Interviewer: The target is a DUF4177 domain-containing protein from Acidobacteriota.

Target sequence, possibly a single domain: MQFEYLVCQTQYSRVTFANGEWQGSVPLNAGDSQAALDSCPQVWDYLNQAGRAGWQLITAAHATITNEGQTSQVSYQLFLRRERMSDTSF

Starting nanobody, numbered sequentially: QVQLQESGGGLVQAGGSLRLSCATSTHNVRGHTMAWFRQAPGKEREFVAVLYRYFNDTDYANSVKNRFTISRDNAKNTVYLQMNSLKPEDTAVYYCAASSRYVPRASESYFDNWGQGTQVTVSS

Folding the sequences together gives this model.
Amino acid sequence: MQFEYLVCQTQYSRVTFANGEWQGSVPLNAGDSQAALDSCPQVWDYLNQAGRAGWQLITAAHATITNEGQTSQVSYQLFLRRERMSDTSF
Amino acid sequence: QVQLQESGGGLVQAGGSLRLSCATSTHNVRGHTMAWFRQAPGKEREFVAVLYRYFNDTDYANSVKNRFTISRDNAKNTVYLQMNSLKPEDTAVYYCAASSRYVPRASESYFDNWGQGTQVTVSS
Repeated sequence: MQFEYLVCQTQYSRVTFANGEWQGSVPLNAGDSQAALDSCPQVWDYLNQAGRAGWQLITAAHATITNEGQTSQVSYQLFLRRERMSDTSF
Repeated sequence: QVQLQESGGGLVQAGGSLRLSCATSTHNVRGHTMAWFRQAPGKEREFVAVLYRYFNDTDYANSVKNRFTISRDNAKNTVYLQMNSLKPEDTAVYYCAASSRYVPRASESYFDNWGQGTQVTVSS
């Protein structure tokens, strides 16, 4: 039995990255960081959709982001796995 | 609110194929669960196919499984229904539908945006 993994980053209630891929519909480089964040899926919605696709949340790790004396932002890493399909889906 | 416009319907002989298109007004079609429903005269609207948001997983009604394929093109903001091996019982108005919220099952009550429909007629 083999597994594949999905590691997500969050900021507040939003999933911002999944395996290094930006999850928002507004690009990070569009010049409006709040609009970019608001365009990311909410964590519960993302996890429910991931669950439908066979992903299981296995753990979350709290992360603190600190910028030169600025207030830390709430951030998590979410670690999901699913059984790797060995069938003819390729 | 997402606006949807179906195209590609028409008359086709049994055993033939058609591809329906659903143009969307959103630049975030990946973030929507997209579905096709159909309604034959005198019948209730029924589920055909769904493509769930973010992860590209799909479900199909048993009557169309292995004959129909739902897909999307994020660059064109368009959803497709490829219909193969068409049968007279596939004759219906086909509707594209979208939801920006969680869809736990393929029920029309979860879809808040609908197209006007396109007629598909399969002659024997």

Designer: Every structure and outcome here is a computed prediction, not a measurement.

Interviewer: How do V103P, P104R and R105S in CDR3 affect affinity?

Designer: Predicted affinity decreases. Binder P104 hydrogen-bonds through its backbone to target R52, which both neighbours graze. The variant has no reliable pose, so the cause is unclear.

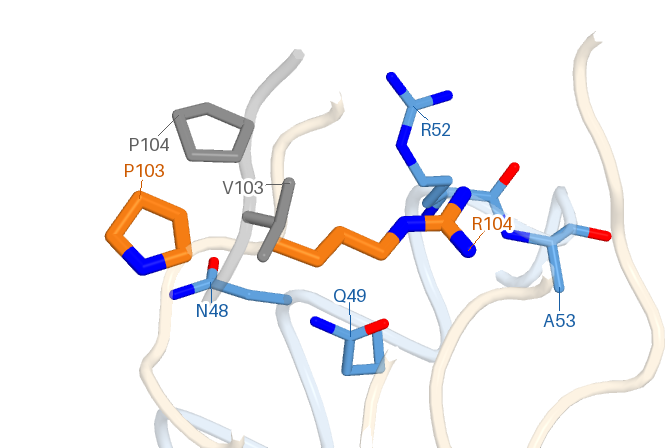
V103P and P104R overlaid on the earlier pose near target Q49 and R52, with old side chains gray, new ones orange and target residues blue. These views use one predicted model apiece and draw its polar contacts as dashes; the text counts only contacts that most of the models share.

Interviewer: Y54R with F55Y in CDR2: stronger, weaker or no change?

Designer: Weaker, as modelled. Binder Y54 rests on target P41 and Y46, while F55 nestles among target L6, Y46, Q49, A50, A53 and W55. That largely nonpolar pocket may resist an added hydroxyl, but no dependable pose emerges.

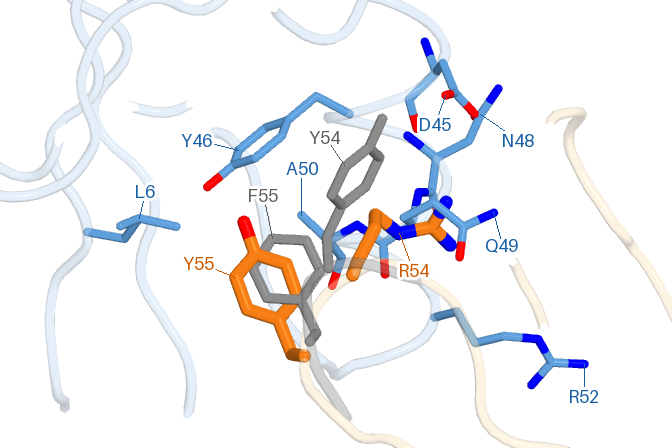
Y54R and F55Y overlaid near target L6, Y46 and Q49.

Interviewer: Are F55R, D57I and Y102H an improvement or a regression?

Designer: A predicted regression, with placement uncertain. Originally, binder D57 touches target A53, and Y102 lies against target N48 and Q49. Putting a charge in F55's pocket is a plausible cost.

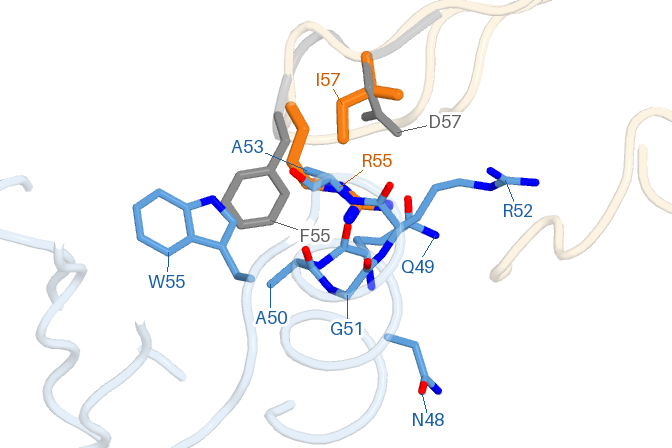
F55R and D57I overlaid near target A50, A53 and W55.

Interviewer: What do Y52Q and Y102Q do?

Designer: Expected affinity falls. Binder Y52 both leans on and hydrogen-bonds to target R52. The binder no longer settles, perhaps because glutamines lack the two rings' broad packing surfaces.

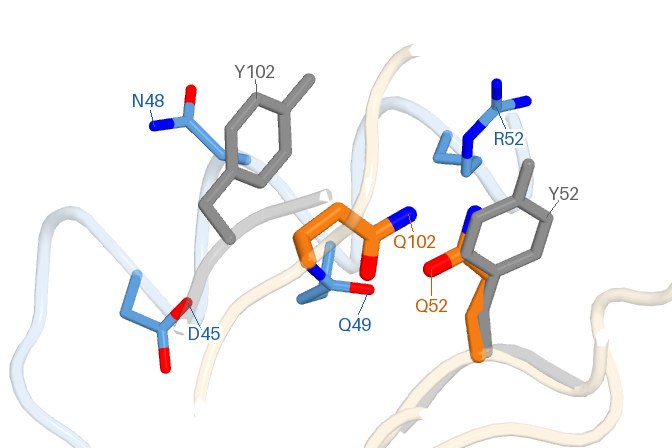
Y52Q and Y102Q overlaid near target N48, Q49 and R52.

Interviewer: Where would you put R53H, F55V and D59S?

Designer: Among the weaker predictions, without a trustworthy pose. The edits shrink the pocket residue and remove the charges behind two salt bridges: binder R53 to target D45, and binder D59 to target R52.

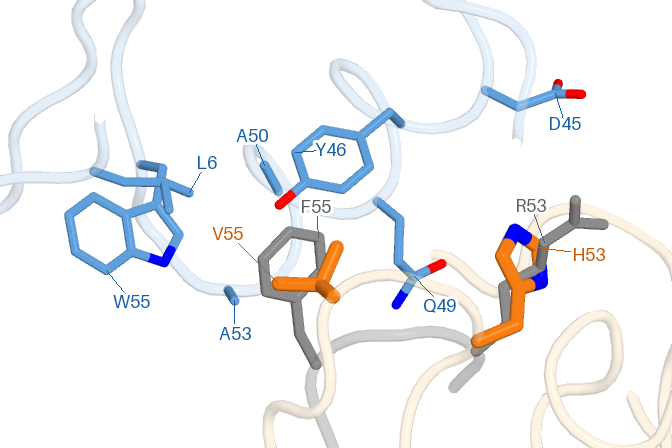
R53H and F55V near target D45, Y46 and W55.

Interviewer: Do R30D, Y52S and Y102K improve on the best design so far?

Designer: They regress in the prediction. Binder R30, which hydrogen-bonds to target Q23, reverses charge, and two contacting rings disappear. With no clear pose, I can't separate these effects.

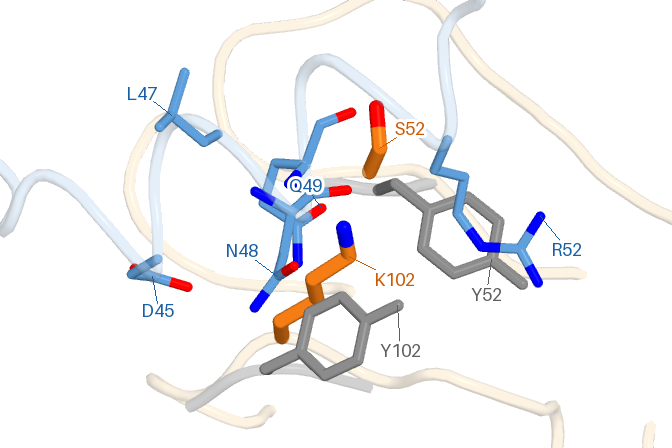
Y52S and Y102K overlaid near target N48, Q49 and R52.

Interviewer: How does affinity respond to Y52R, Y54E and F55H?

Designer: It is predicted to drop, and the pose is unresolved. The new arginine could repel target R52, while glutamate and histidine bring polarity where aromatic rings pack.

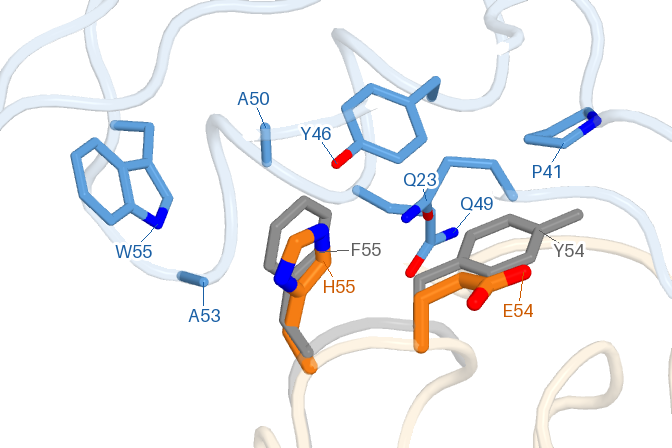
Y54E and F55H overlaid near target P41, Y46 and W55.

Interviewer: How would you classify D57N with Y102S?

Designer: No real predicted change, so neither is kept. Binder N57 touches target A53 as aspartate does. S102 gives up tyrosine's contacts, possibly offset by new hydrogen bonds from binder Y54 to target D45 and from binder V103's backbone to target R52.

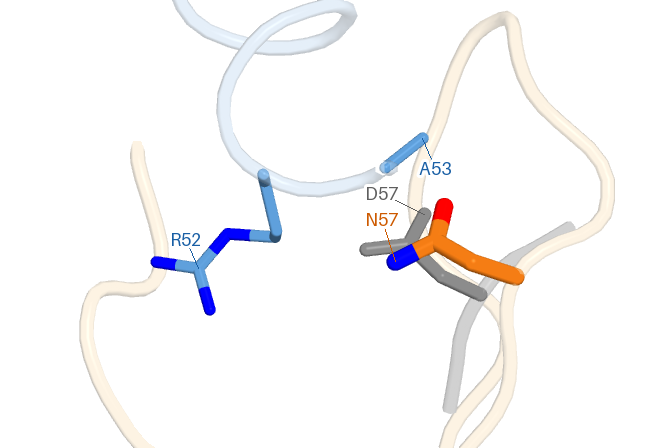
D57N beside target R52 and A53.

Interviewer: Are Y52W, D57N and S100G a step forward or back?

Designer: A predicted step forward, and all three are kept. Binder W52 lies against target R52 without tyrosine's hydrogen bond, N57 still meets target A53, and position 100 has no lasting contact either way. Binder Y102 trades target Q49 for W44. The two hydrogen bonds gained in the previous design recur, so they alone don't explain this. Tryptophan's larger face may help.

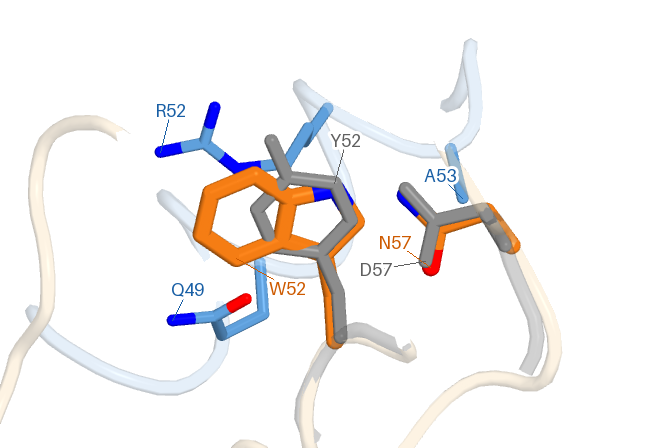
Y52W and D57N beside target Q49, R52 and A53.

Interviewer: On that new background, what is the effect of F55T, N57I and Y102H?

Designer: Predicted affinity falls sharply, with no credible pose. Threonine probably underfills the pocket, though the residues touching target A53, W44 and N48 change too.

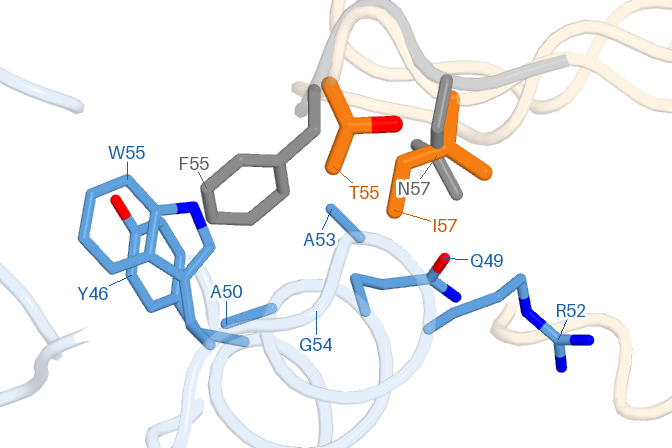
F55T and N57I overlaid near target Y46, A53 and W55.

Interviewer: G31A, Y102S and P104R: stronger, weaker or unchanged?

Designer: Stronger by prediction, making this the best design so far. The pose shifts. Binder S102 exchanges tyrosine's packing for a hydrogen bond to target D45, and R104 forms a salt bridge with that same carboxylate, replacing proline's backbone bond to target R52. In CDR1, A31 reaches target S25, unlike glycine, and H32 joins it as N28 lets go. Binder R30 loses target Q23, W52 moves from target R52 to Q49, and R53 bonds to target S39's backbone.

Y102S and P104R each appeared earlier without a gain, so the combination or background probably matters.

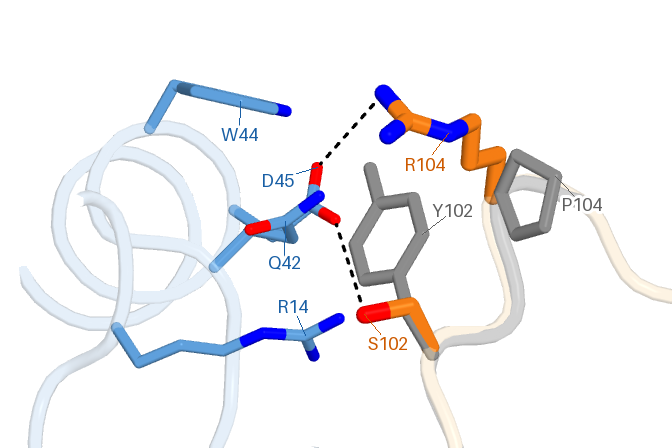
Y102S and P104R near target W44 and D45, with the old binder laid onto the new pose.

Interviewer: Do H32Y and Y54N improve on that or regress?

Designer: They improve the prediction, and both carry forward. Binder Y32 rests on target S25, as histidine does. Before the edit, Y54 packs against target Q23 and P41 and bonds to Q23's backbone. N54 instead bonds to Q23's side chain and touches target Y46. Binder R53 picks up the Q23 backbone, and R104 sits closer against target D45. The smaller amide may make room for this polar network.

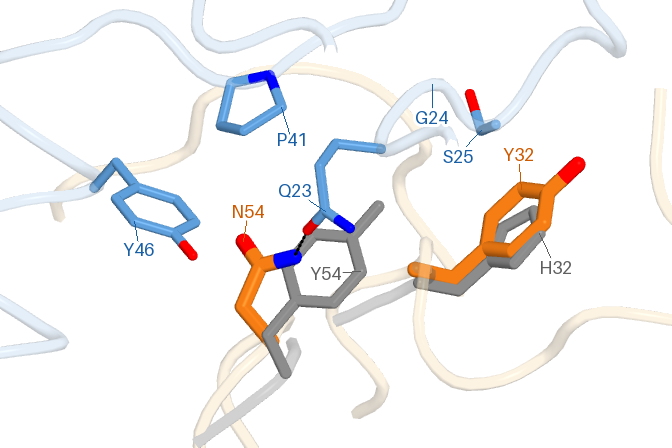
H32Y and Y54N near target Q23, S25 and Y46.

Interviewer: Evaluate Y32F, R53L and S102I.

Designer: Modelled affinity decreases. Binder F32 spreads across target Q23, G24 and S25, and I102 packs against target P41, D45 and Q49. But isoleucine cannot make serine's hydrogen bonds to target D45 and the Q42 backbone. L53 loses arginine's backbone bonds and its contact with target P41. Binder N54's contacts and D59's salt bridge also go. Added nonpolar contact apparently fails to repay these losses.

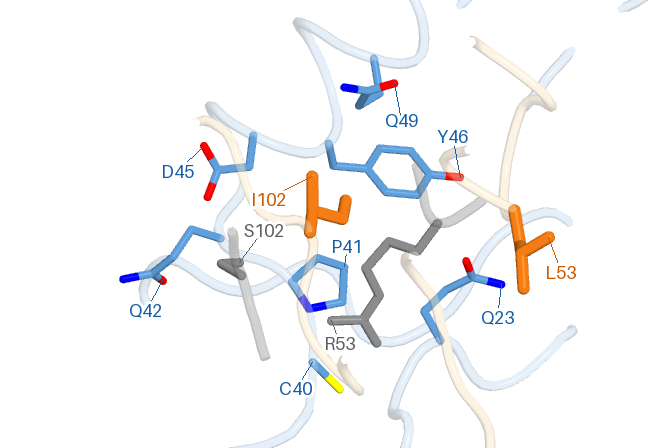
R53L and S102I near target Q23, P41 and D45.

Interviewer: Which category fits Y32G with F55M?

Designer: Much weaker, as computed, with no settled pose. Glycine removes the ring on target S25, and methionine, although hydrophobic, may fill the pocket less well than a flat, rigid ring.

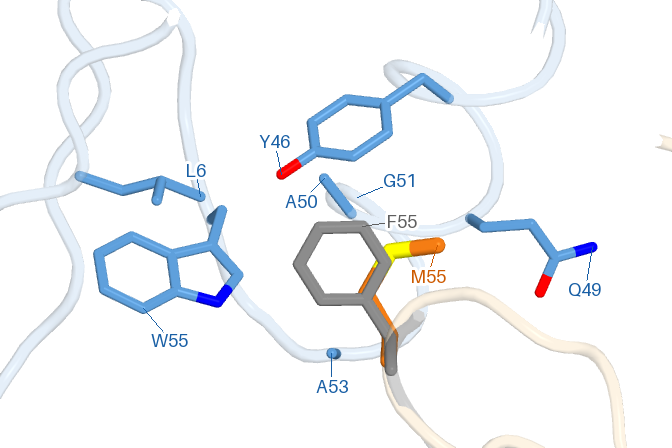
F55M overlaid near target L6, Y46 and W55.

Interviewer: Are Y32D and N57D a gain or a setback?

Designer: A large predicted setback, and placement is uncertain. Binder N57 by now rests on target R52 and hydrogen-bonds to target Q49's side chain and backbone. Aspartate lacks that amide donor, though losing the ring at 32 could matter as much.

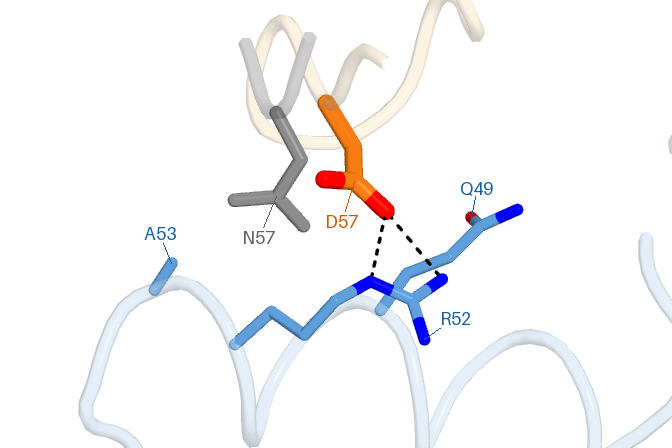
N57D beside target Q49, R52 and A53.

Interviewer: What happens with N28H, N57A and R104K?

Designer: Expected affinity drops steeply. Binder H28 loses only glancing contacts with target W22 and G24. A57 forfeits both bonds to target Q49, and binder R53 releases target Q23's backbone. K104 only brushes target Q42 and D45, whereas arginine packs against W44 and salt-bridges D45. Positive charge alone seems insufficient there.

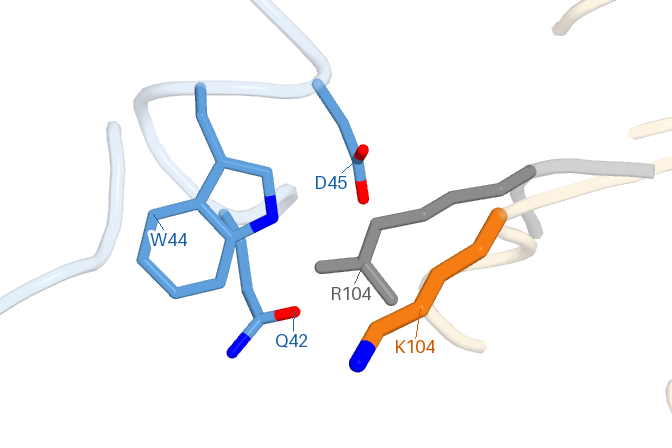
R104K beside target Q42, W44 and D45.

Interviewer: How do you sort Y32N, R53Y and F55E?

Designer: As far weaker in the prediction, with no convincing pose. Burying glutamate in the pocket is probably costly, and the binder also gives up Y32's ring and R53's backbone-binding guanidinium.

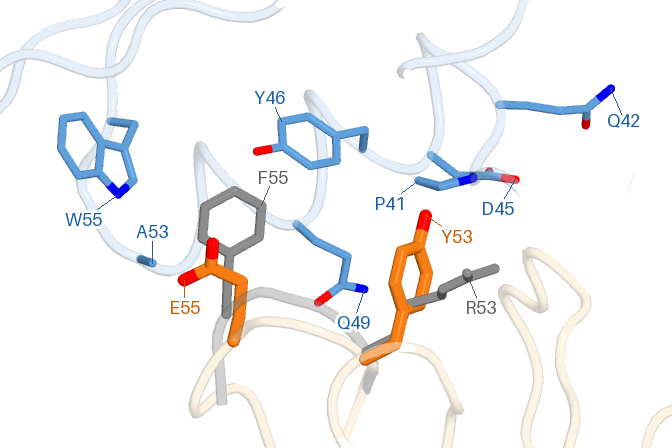
R53Y and F55E overlaid near target P41, Y46 and W55.

Interviewer: Are F55H, D59Q and S102T an advance or a regression?

Designer: A major predicted regression, leaving the pose undetermined. Histidine makes the pocket ring polar, glutamine cannot salt-bridge target R52, and threonine adds bulk beside target D45. Any could contribute.

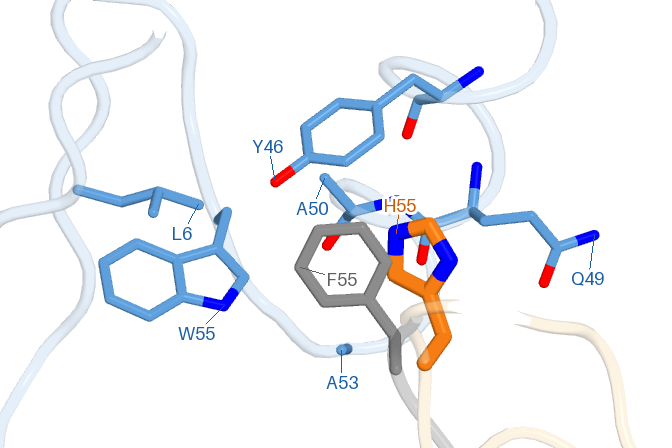
F55H overlaid near target L6, Y46 and W55.

Interviewer: What do Y32F, N57R and G100Y do to affinity?

Designer: Computed affinity falls greatly, without a reliable pose. F32 still packed on target S25 in an earlier design, so I suspect the others. Binder R57 could repel target R52, and tyrosine may crowd the spot where binder G100's backbone now bonds to target S25.

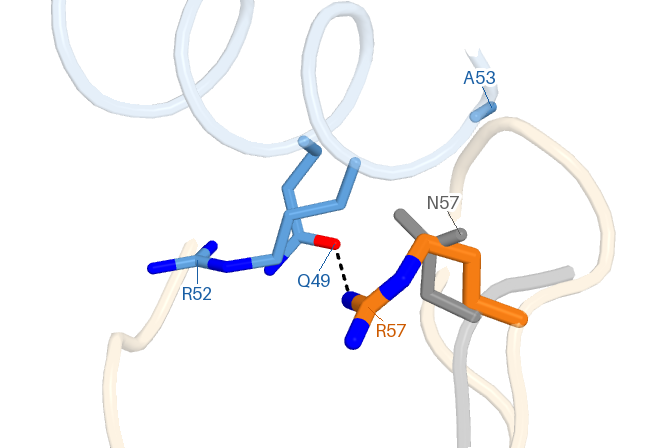
N57R beside target Q49, R52 and A53.

Interviewer: Which design is best overall?

Designer: The one carrying G31A, H32Y, Y52W, Y54N, D57N, S100G, Y102S and P104R. It is predicted to bind far better than the start, with a confidently modelled interface.

Final sequence: QVQLQESGGGLVQAGGSLRLSCATSTHNVRAYTMAWFRQAPGKEREFVAVLWRNFNNTDYANSVKNRFTISRDNAKNTVYLQMNSLKPEDTAVYYCAASGRSVRRASESYFDNWGQGTQVTVSS

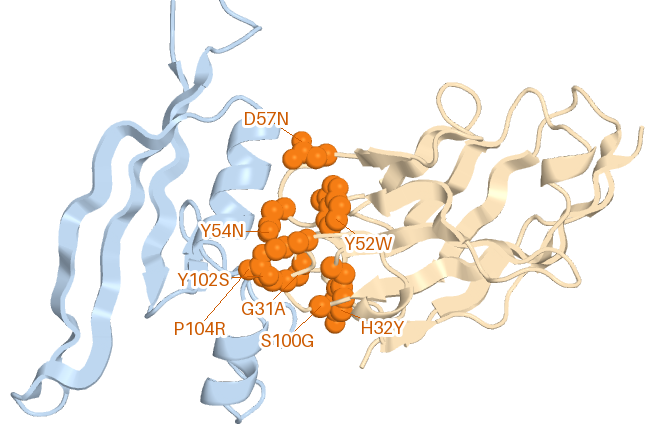
The final complex, target pale blue and binder pale orange, with changed side chains as orange spheres.

Interviewer: What does this target want from a binder?

Designer: The predictions favor phenylalanine at binder 55, in the pocket lined by target L6, Y46, A50, A53 and W55. Every design replacing it fares worse, though always alongside other edits.

Around it, they favor well-placed polar groups: binder S102 and R104 at target D45, R53 and N54 at target Q23, N57 at target Q49, D59 at target R52, and R30 at target E21. Binder W52 packs against target Q49, while A31, Y32 and the backbone of G100 meet target S25.

They argue against charging or shrinking the pocket residue, dropping the ring at 32, and trading hydrogen-bonding side chains for nonpolar ones. Since the edits come in groups, these preferences are inferences.